Fitting a nanobody to the strands of FN3con

A β-strand surface poses a mixed chemical problem. Its exposed backbone groups need hydrogen-bond partners in the correct register, while its side chains set small greasy patches beside polar and charged ones. The target here is FN3con, a synthetic fibronectin type III domain, and the site lies mostly on its strands. All structures and outcomes below are computed, with no measurement behind them, so a higher rank means only better predicted binding.

The target sequence is: MHHHHHHLVPRGSPSPPGNLRVTDVTSTSVTLSWEPPPGPITGYRVEYREAGGEWKEVTVPGSETSYTVTGLKPGTEYEFRVRAVNGAGEGPPSSVSVTT

The starting nanobody is: QVQLQESGGGLEQPGGSLRLSCATSGVISSLPGVGWYRQAPGKQRELVATFFRTGSTKYADFVEGRFTISRDNAKNTVYLQMNGLRPEDTAVYYCHAAEDEPRLGATVKYWGQGTQVTVSS

Computed backbone of the complex, before any changes:
Amino acid sequence: MHHHHHHLVPRGSPSPPGNLRVTDVTSTSVTLSWEPPPGPITGYRVEYREAGGEWKEVTVPGSETSYTVTGLKPGTEYEFRVRAVNGAGEGPPSSVSVTT
Amino acid sequence: QVQLQESGGGLEQPGGSLRLSCATSGVISSLPGVGWYRQAPGKQRELVATFFRTGSTKYADFVEGRFTISRDNAKNTVYLQMNGLRPEDTAVYYCHAAEDEPRLGATVKYWGQGTQVTVSS
Repeated sequence: MHHHHHHLVPRGSPSPPGNLRVTDVTSTSVTLSWEPPPGPITGYRVEYREAGGEWKEVTVPGSETSYTVTGLKPGTEYEFRVRAVNGAGEGPPSSVSVTT
Repeated sequence: QVQLQESGGGLEQPGGSLRLSCATSGVISSLPGVGWYRQAPGKQRELVATFFRTGSTKYADFVEGRFTISRDNAKNTVYLQMNGLRPEDTAVYYCHAAEDEPRLGATVKYWGQGTQVTVSS
């Protein structure tokens, strides 16, 4: 309930990571790569789920632009989202889906 | 790599109309499918409509003839014309595109950022 705090100067949360792509797929893993959005980035949230499933989340350091999600079920479609995080907060995600 | 940007969402009255647009960074006519999904708060993302490379289209049953998907190859843009809007159409609408990745032996689906559609009750 912070939408009307008059002492806050709005500073944008980060833009979505650029060029999110799948760089490798195995039966049990997916490797994602992306480009940092403009400005200083302190981290990324990598979120994933199988269709209809609950989101799982991993925090990645802001110095990284790639991550491999492991422990996935074979032959299963997964959605992946990557959000950038800066001092103002977490931004909207870039998203891809692929089947292992 | 396909980048997608939605626009055209907003607030509308029941029975009103909106036209959503999704600009693609690639050659839209070469993509196996482009289309729209939606997600209401607390619900799963669900298909709304798909425009296939062949020119055929598919709609979810809940569309009931109210929405029309179209593709403009020259502008690399897909549209969703939404007529007869109802409060239950309130959701974030996502553009999506499929792309074959032969190097990976896979088809990857790319998603846009989403555009909010709100239909007052």

Residues are numbered sequentially along each chain, without an antibody numbering scheme. In the starting model, the nanobody's Lys109 in CDR3 and Trp111 in the framework pair through their backbones with target Ser97 and Ser95. Its Leu104, Val108 and Tyr110 lie against a patch made of target Val22, Val96 and Val98, and its Arg45 forms a salt bridge with target Glu79. Each variant is made from the current lead, initially this design, and compared with it. Every swap is in the nanobody.

The first variant is L104F, in CDR3, where the leucine rests on target Val22. It ranks lower. The model cannot place it reliably on the target, so there are no new contacts to read. Phenylalanine is also hydrophobic, which suggests that its larger, flat ring is the difficulty.

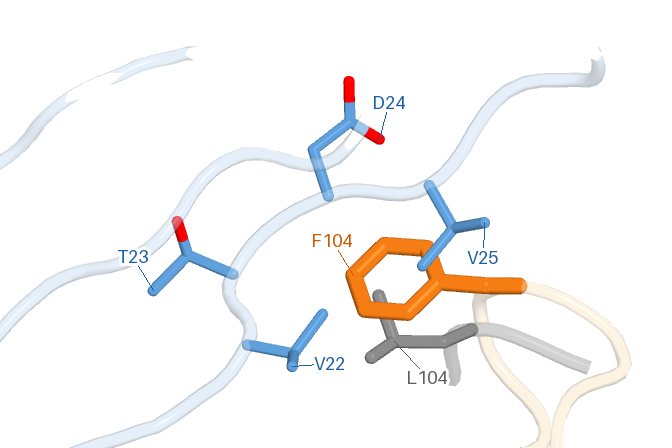
L104F near target Val22, Thr23, Asp24 and Val25, with the old side chain gray, the new one orange and the target's residues blue. Here and below, any dashes link polar atoms that lie close in one sampled model; the discussion ignores those that don't recur across predictions.

Next comes D100Y, at a CDR3 aspartate with no lasting target contact. This variant ranks higher and becomes the current lead. Tyr100 makes no lasting contact either, but the pose adjusts: the nanobody's Arg45 moves away from the like charge of target Arg49, while its Gln1 and Gln44 stop packing on target Asn19 and Gly52. The benefit may be indirect, through the shape or charge of the loop.

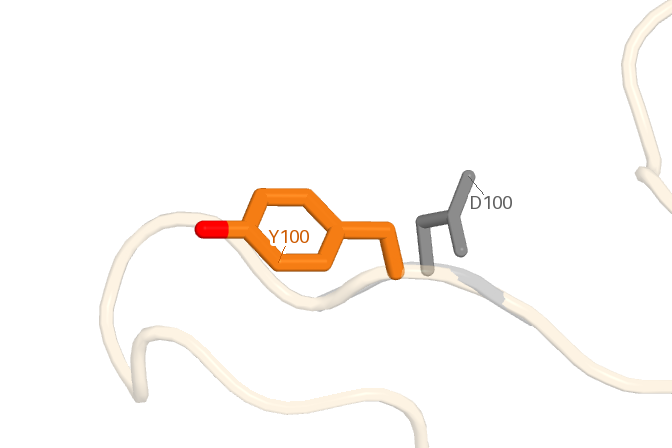
D100Y, with no target residue close enough to draw.

L104H and K109Y are then made together. Leu104 now lies along the target from Val22 to Val25, and Lys109 both pairs with target Ser97 and forms a salt bridge with target Glu77. The rank falls sharply, and no dependable pose emerges. A polar ring may suit the leucine's patch poorly, and tyrosine cannot form the salt bridge, but the two effects cannot be separated.

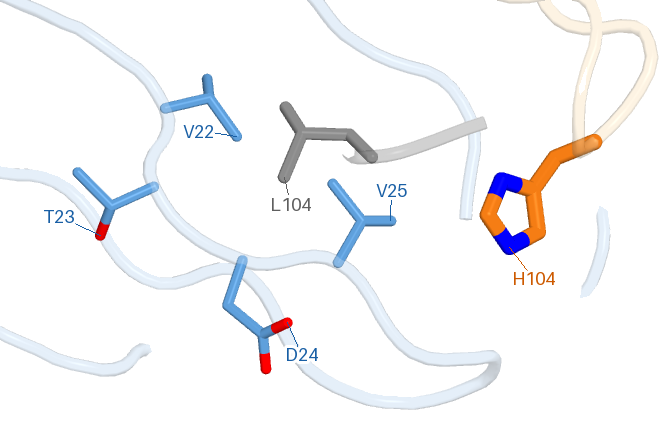
L104H near target Val22 through Val25, with the variant overlaid on the earlier design's pose.

Another variant combines E99L and A106V in CDR3. Glu99 has no persistent contact, and Ala106 only grazes target Val98. The pair ranks higher, and both swaps are carried forward. Val106 now packs against Val98, while Leu99 stays off the target. Extending the hydrophobic contact is a plausible reason, although removing the glutamate could also contribute.

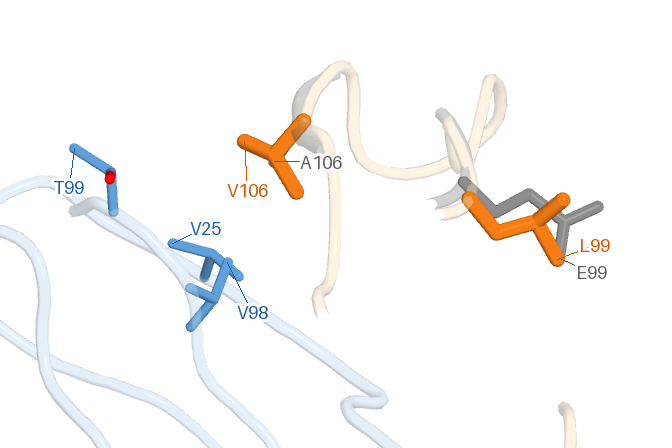
A106V and E99L, shown with target Val25, Val98 and Thr99.

R103A comes paired with L104Y. In the current lead, Arg103 hydrogen-bonds to the backbone of target Thr23, and Leu104 covers target Val22, Thr23 and Asp24. This variant ranks far lower and has no trustworthy placement. Another ring at 104 is suspect, given the phenylalanine result, but the shortened side chain at 103 may share the blame.

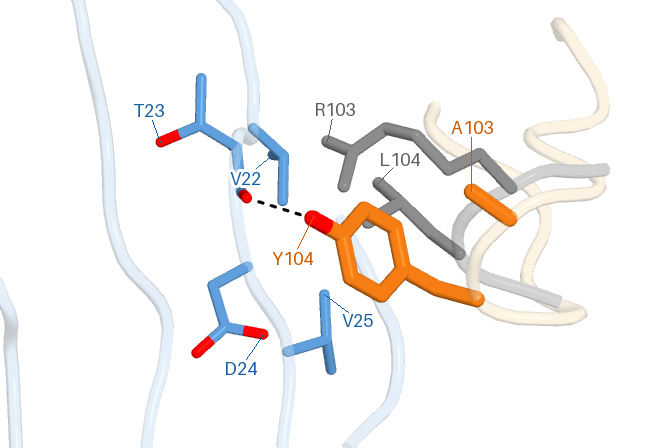
L104Y and R103A beside target Val22 through Val25.

V108L lengthens a CDR3 side chain that sits among target Val22, Val96 and Val98. The result is a lower rank. Leu108 keeps Val22 and Val98 but loses Val96, and the neighboring Lys109 stops packing against target Ser97. Valine's compact, β-branched shape probably lets the strands sit closer than leucine allows.

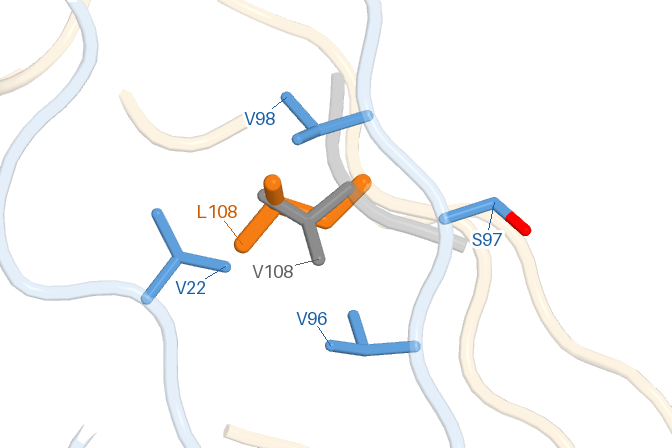
V108L among target Val22, Val96, Ser97 and Val98.

Y100K puts a positive charge in place of the tyrosine, which still has no regular partner on the target. It ranks below the current lead. Lys100 finds no partner either, and the hydrogen bond from the nanobody's Arg103 to target Thr23 disappears. Since tyrosine outranks both aspartate and lysine here, an uncharged or aromatic residue may support the loop better, though direct contacts offer no explanation.

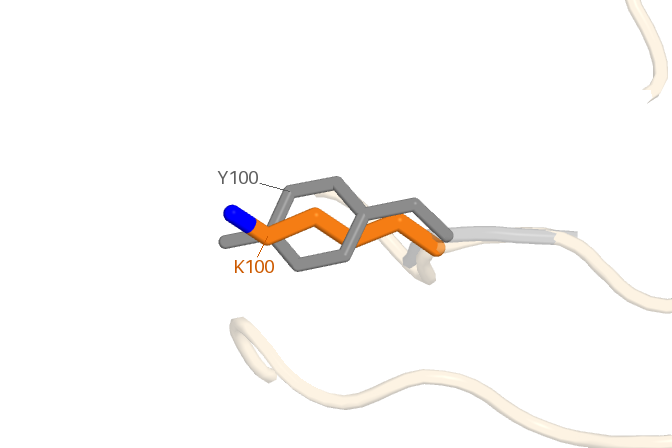
Y100K, with no target residue within drawing range.

V108T and K109Q alter neighboring positions: the valine on the target's hydrophobic patch, and the lysine that meets target Glu77 and Ser97. Together they rank far lower, leaving the binding pose uncertain. Threonine keeps valine's shape but brings a hydroxyl into greasy surroundings, and glutamine removes a charge. Either could be costly.

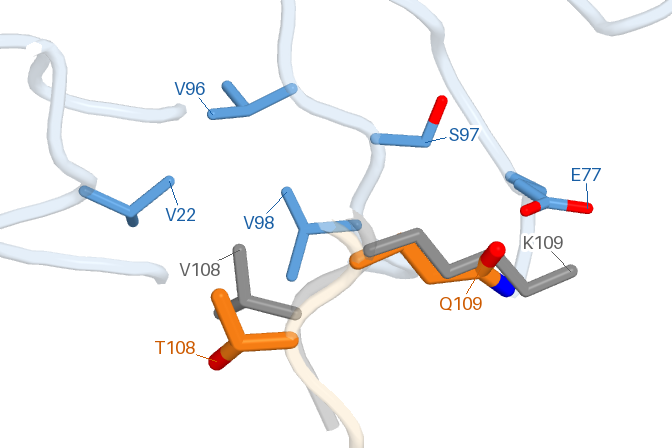
K109Q and V108T near target Val22, Glu77 and Val96 through Val98, with the variant superposed on the earlier pose.

The following variant, V108H with Y110T, changes the same valine and the tyrosine that leans on target Val96. Its rank drops steeply, and the model settles on no convincing complex. Histidine is larger and more polar than valine, and threonine is much smaller than tyrosine, so both may disturb the cover over Val96.

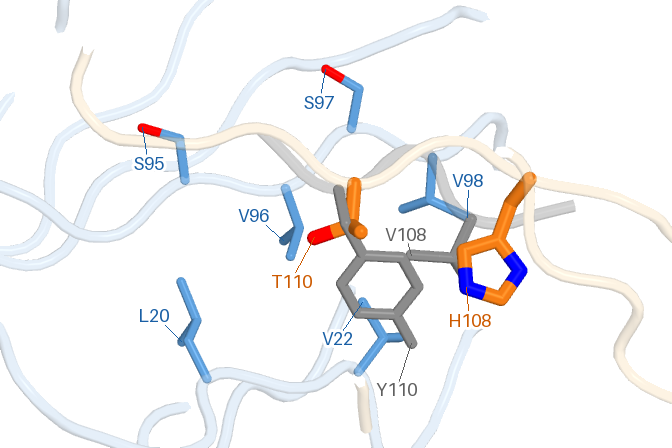
V108H and Y110T near target Leu20, Val22 and Ser95 through Val98, with the variant set onto the earlier pose.

L104R and K109I exchange the leucine beside target Val22 for a charged residue, and the lysine beside target Glu77 for a hydrophobic one. This combination ranks far below the current lead and cannot be positioned with confidence. Each swap seems to oppose the local chemistry, but this variant cannot apportion the damage.

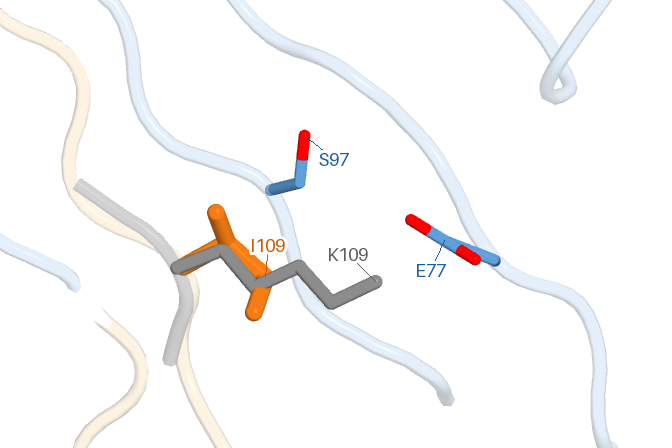
K109I beside target Glu77 and Ser97.

T107S and Y110F are conservative swaps. Thr107 brushes target Ser97 and Val98, and Tyr110 rests on target Val96. The variant ranks lower. Ser107 and Phe110 keep the same contacts, so these do not explain the decline. Threonine's preference for an extended backbone, or tyrosine's hydroxyl, might matter.

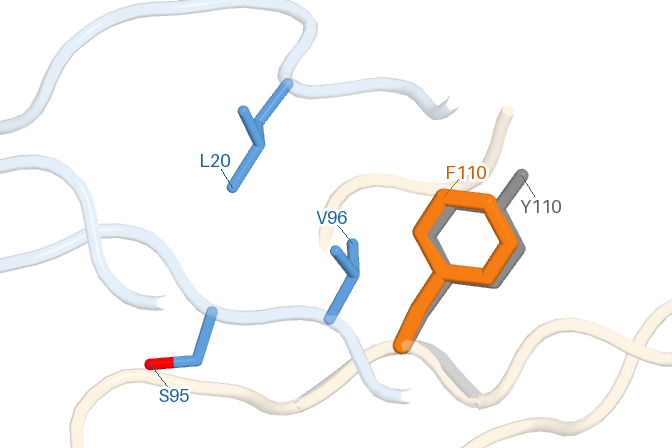
Y110F with target Leu20, Ser95 and Val96.

G55P in CDR2 is combined with A98D in CDR3, and neither original residue stays in touch with the target. The variant ranks higher and takes over as the current lead. The new residues also lie off the interface. Elsewhere, the nanobody's Gln44 regains target Gly52, while its Lys109 loses the salt bridge to target Glu77, which is evidently dispensable in this design. Proline may stiffen CDR2, or aspartate may reshape CDR3, but the cause remains unresolved.

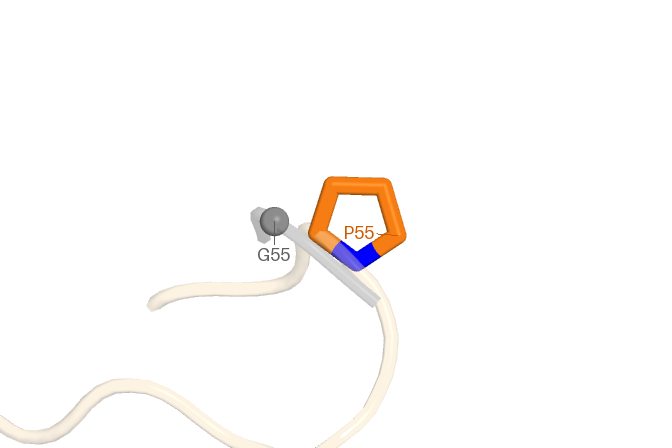
G55P, with the old binder overlaid on the new pose and no target residue near enough to show.

L104R is now tested alone, replacing a leucine that packs against target Val22 and Thr23. It ranks far lower, again without a credible pose. Arginine at 104 is therefore enough to upset the prediction, even with target Asp24 nearby. Taken with the ring substitutions, this suggests a spot suited to a medium-sized aliphatic side chain.

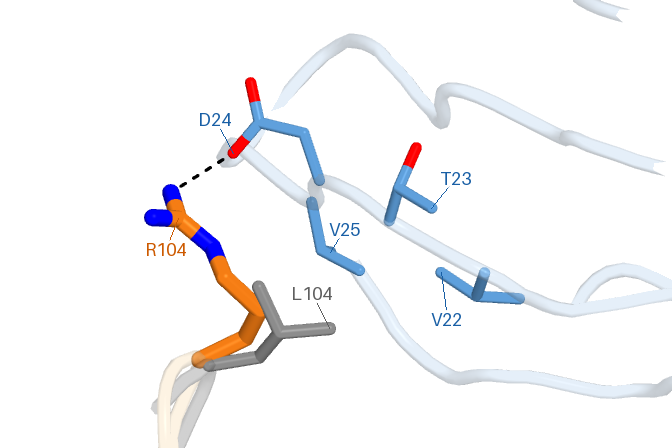
L104R beside target Val22 through Val25.

R103Y and Y110S replace the arginine bonded to target Thr23 and the tyrosine on target Val96. A lower rank follows. Tyr103 holds no lasting contact, and Ser110 only skims target Ser95 and Val96. Uncovering Val96 is a likely cost, although the change at 103 clouds the reading.

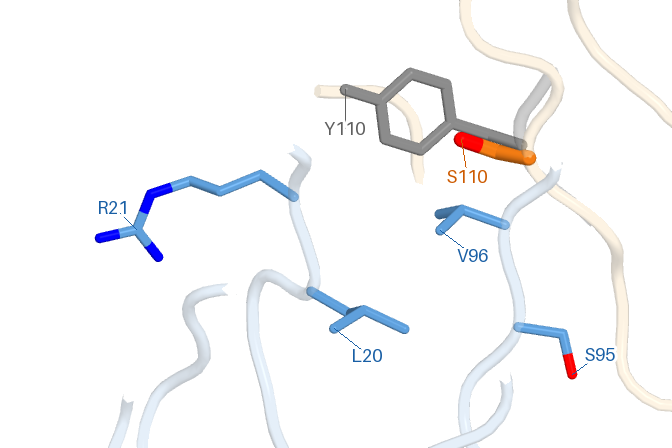
Y110S near target Leu20, Arg21, Ser95 and Val96.

R103S changes only that arginine, the partner of the target's Thr23 backbone. The rank is essentially unchanged, and the current lead stays. Ser103 loses the hydrogen bond and gains nothing in its place, so the bond appears to contribute little. That points toward the other swaps in the earlier pairs involving 103, without proving that alanine or tyrosine is tolerated there.

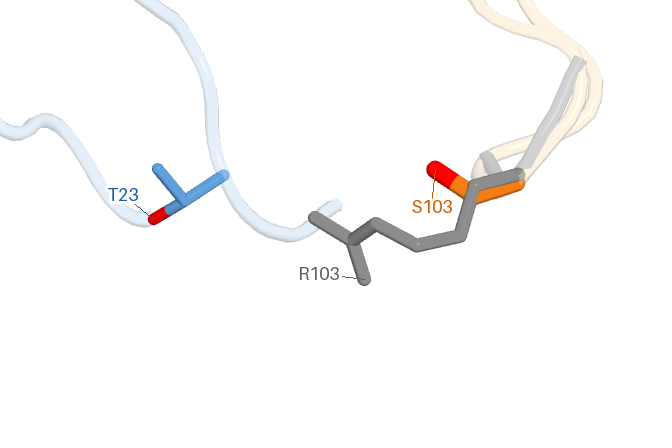
R103S beside target Thr23.

V106R and V108E place charges where Val106 meets target Val98 and Val108 meets target Val22, Val96 and Val98. The variant ranks far lower, with no reliable docked arrangement. Burying charged groups against valines would strip away their water with little compensation, a likely penalty for either swap.

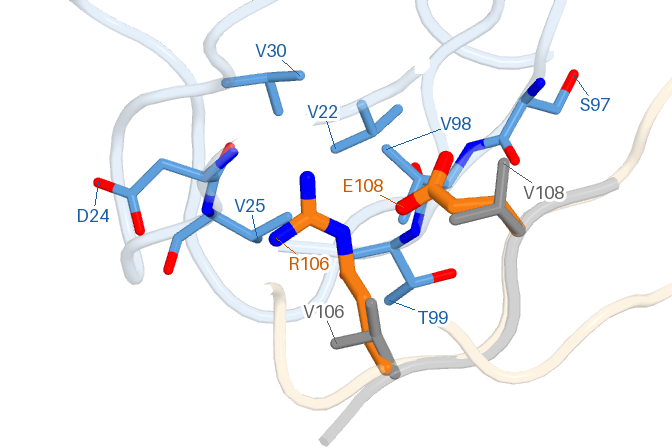
V108E and V106R near target Val22, Asp24, Val25 and Val98, with the variant placed on the earlier pose.

The best design overall carries G55P, A98D, E99L, D100Y and A106V. It ranks far higher than the start, and its predicted interface is moderately confident. Of the new residues, only Val106 packs directly on the target.

Its sequence is: QVQLQESGGGLEQPGGSLRLSCATSGVISSLPGVGWYRQAPGKQRELVATFFRTPSTKYADFVEGRFTISRDNAKNTVYLQMNGLRPEDTAVYYCHADLYEPRLGVTVKYWGQGTQVTVSS

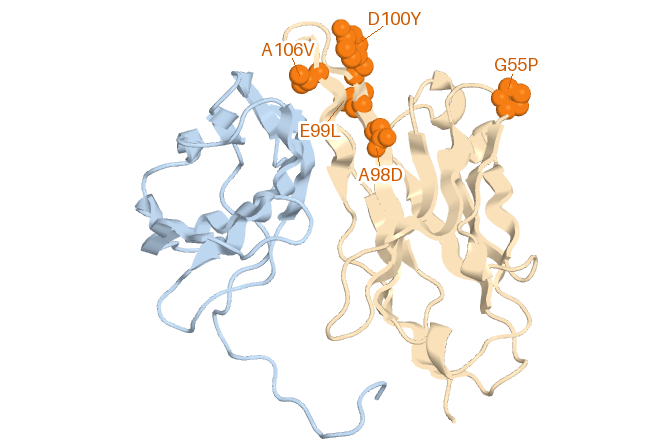
The final complex, with the target pale blue, the binder pale orange and the side chains that differ from the start as orange spheres.

Against this target, the predictions favor strand pairing flanked by closely fitted hydrophobic side chains. The nanobody's Lys109 and Trp111 pair with the backbone of target Ser97 and Ser95, and Trp111 also packs on target Val96. Leucine at 104 covers target Val22 and Thr23, valine at 108 fits among target Val22, Val96 and Val98, valine at 106 adds to the cover on Val98, and tyrosine at 110 rests on Val96. At the rim, the nanobody's Arg45 meets target Glu79, and its Gln1 and Gln113 hydrogen-bond to target Asn19 and the Pro93 backbone, though these framework contacts are untested by any swap.

The predictions leave room at 103 and favor tyrosine over a charged residue at 100, away from the interface. They disfavor rings or arginine at 104 and a longer side chain at 108. On the weaker evidence of paired swaps, they also argue against polar or charged groups at 106 and 108, replacing Lys109, and shrinking Tyr110.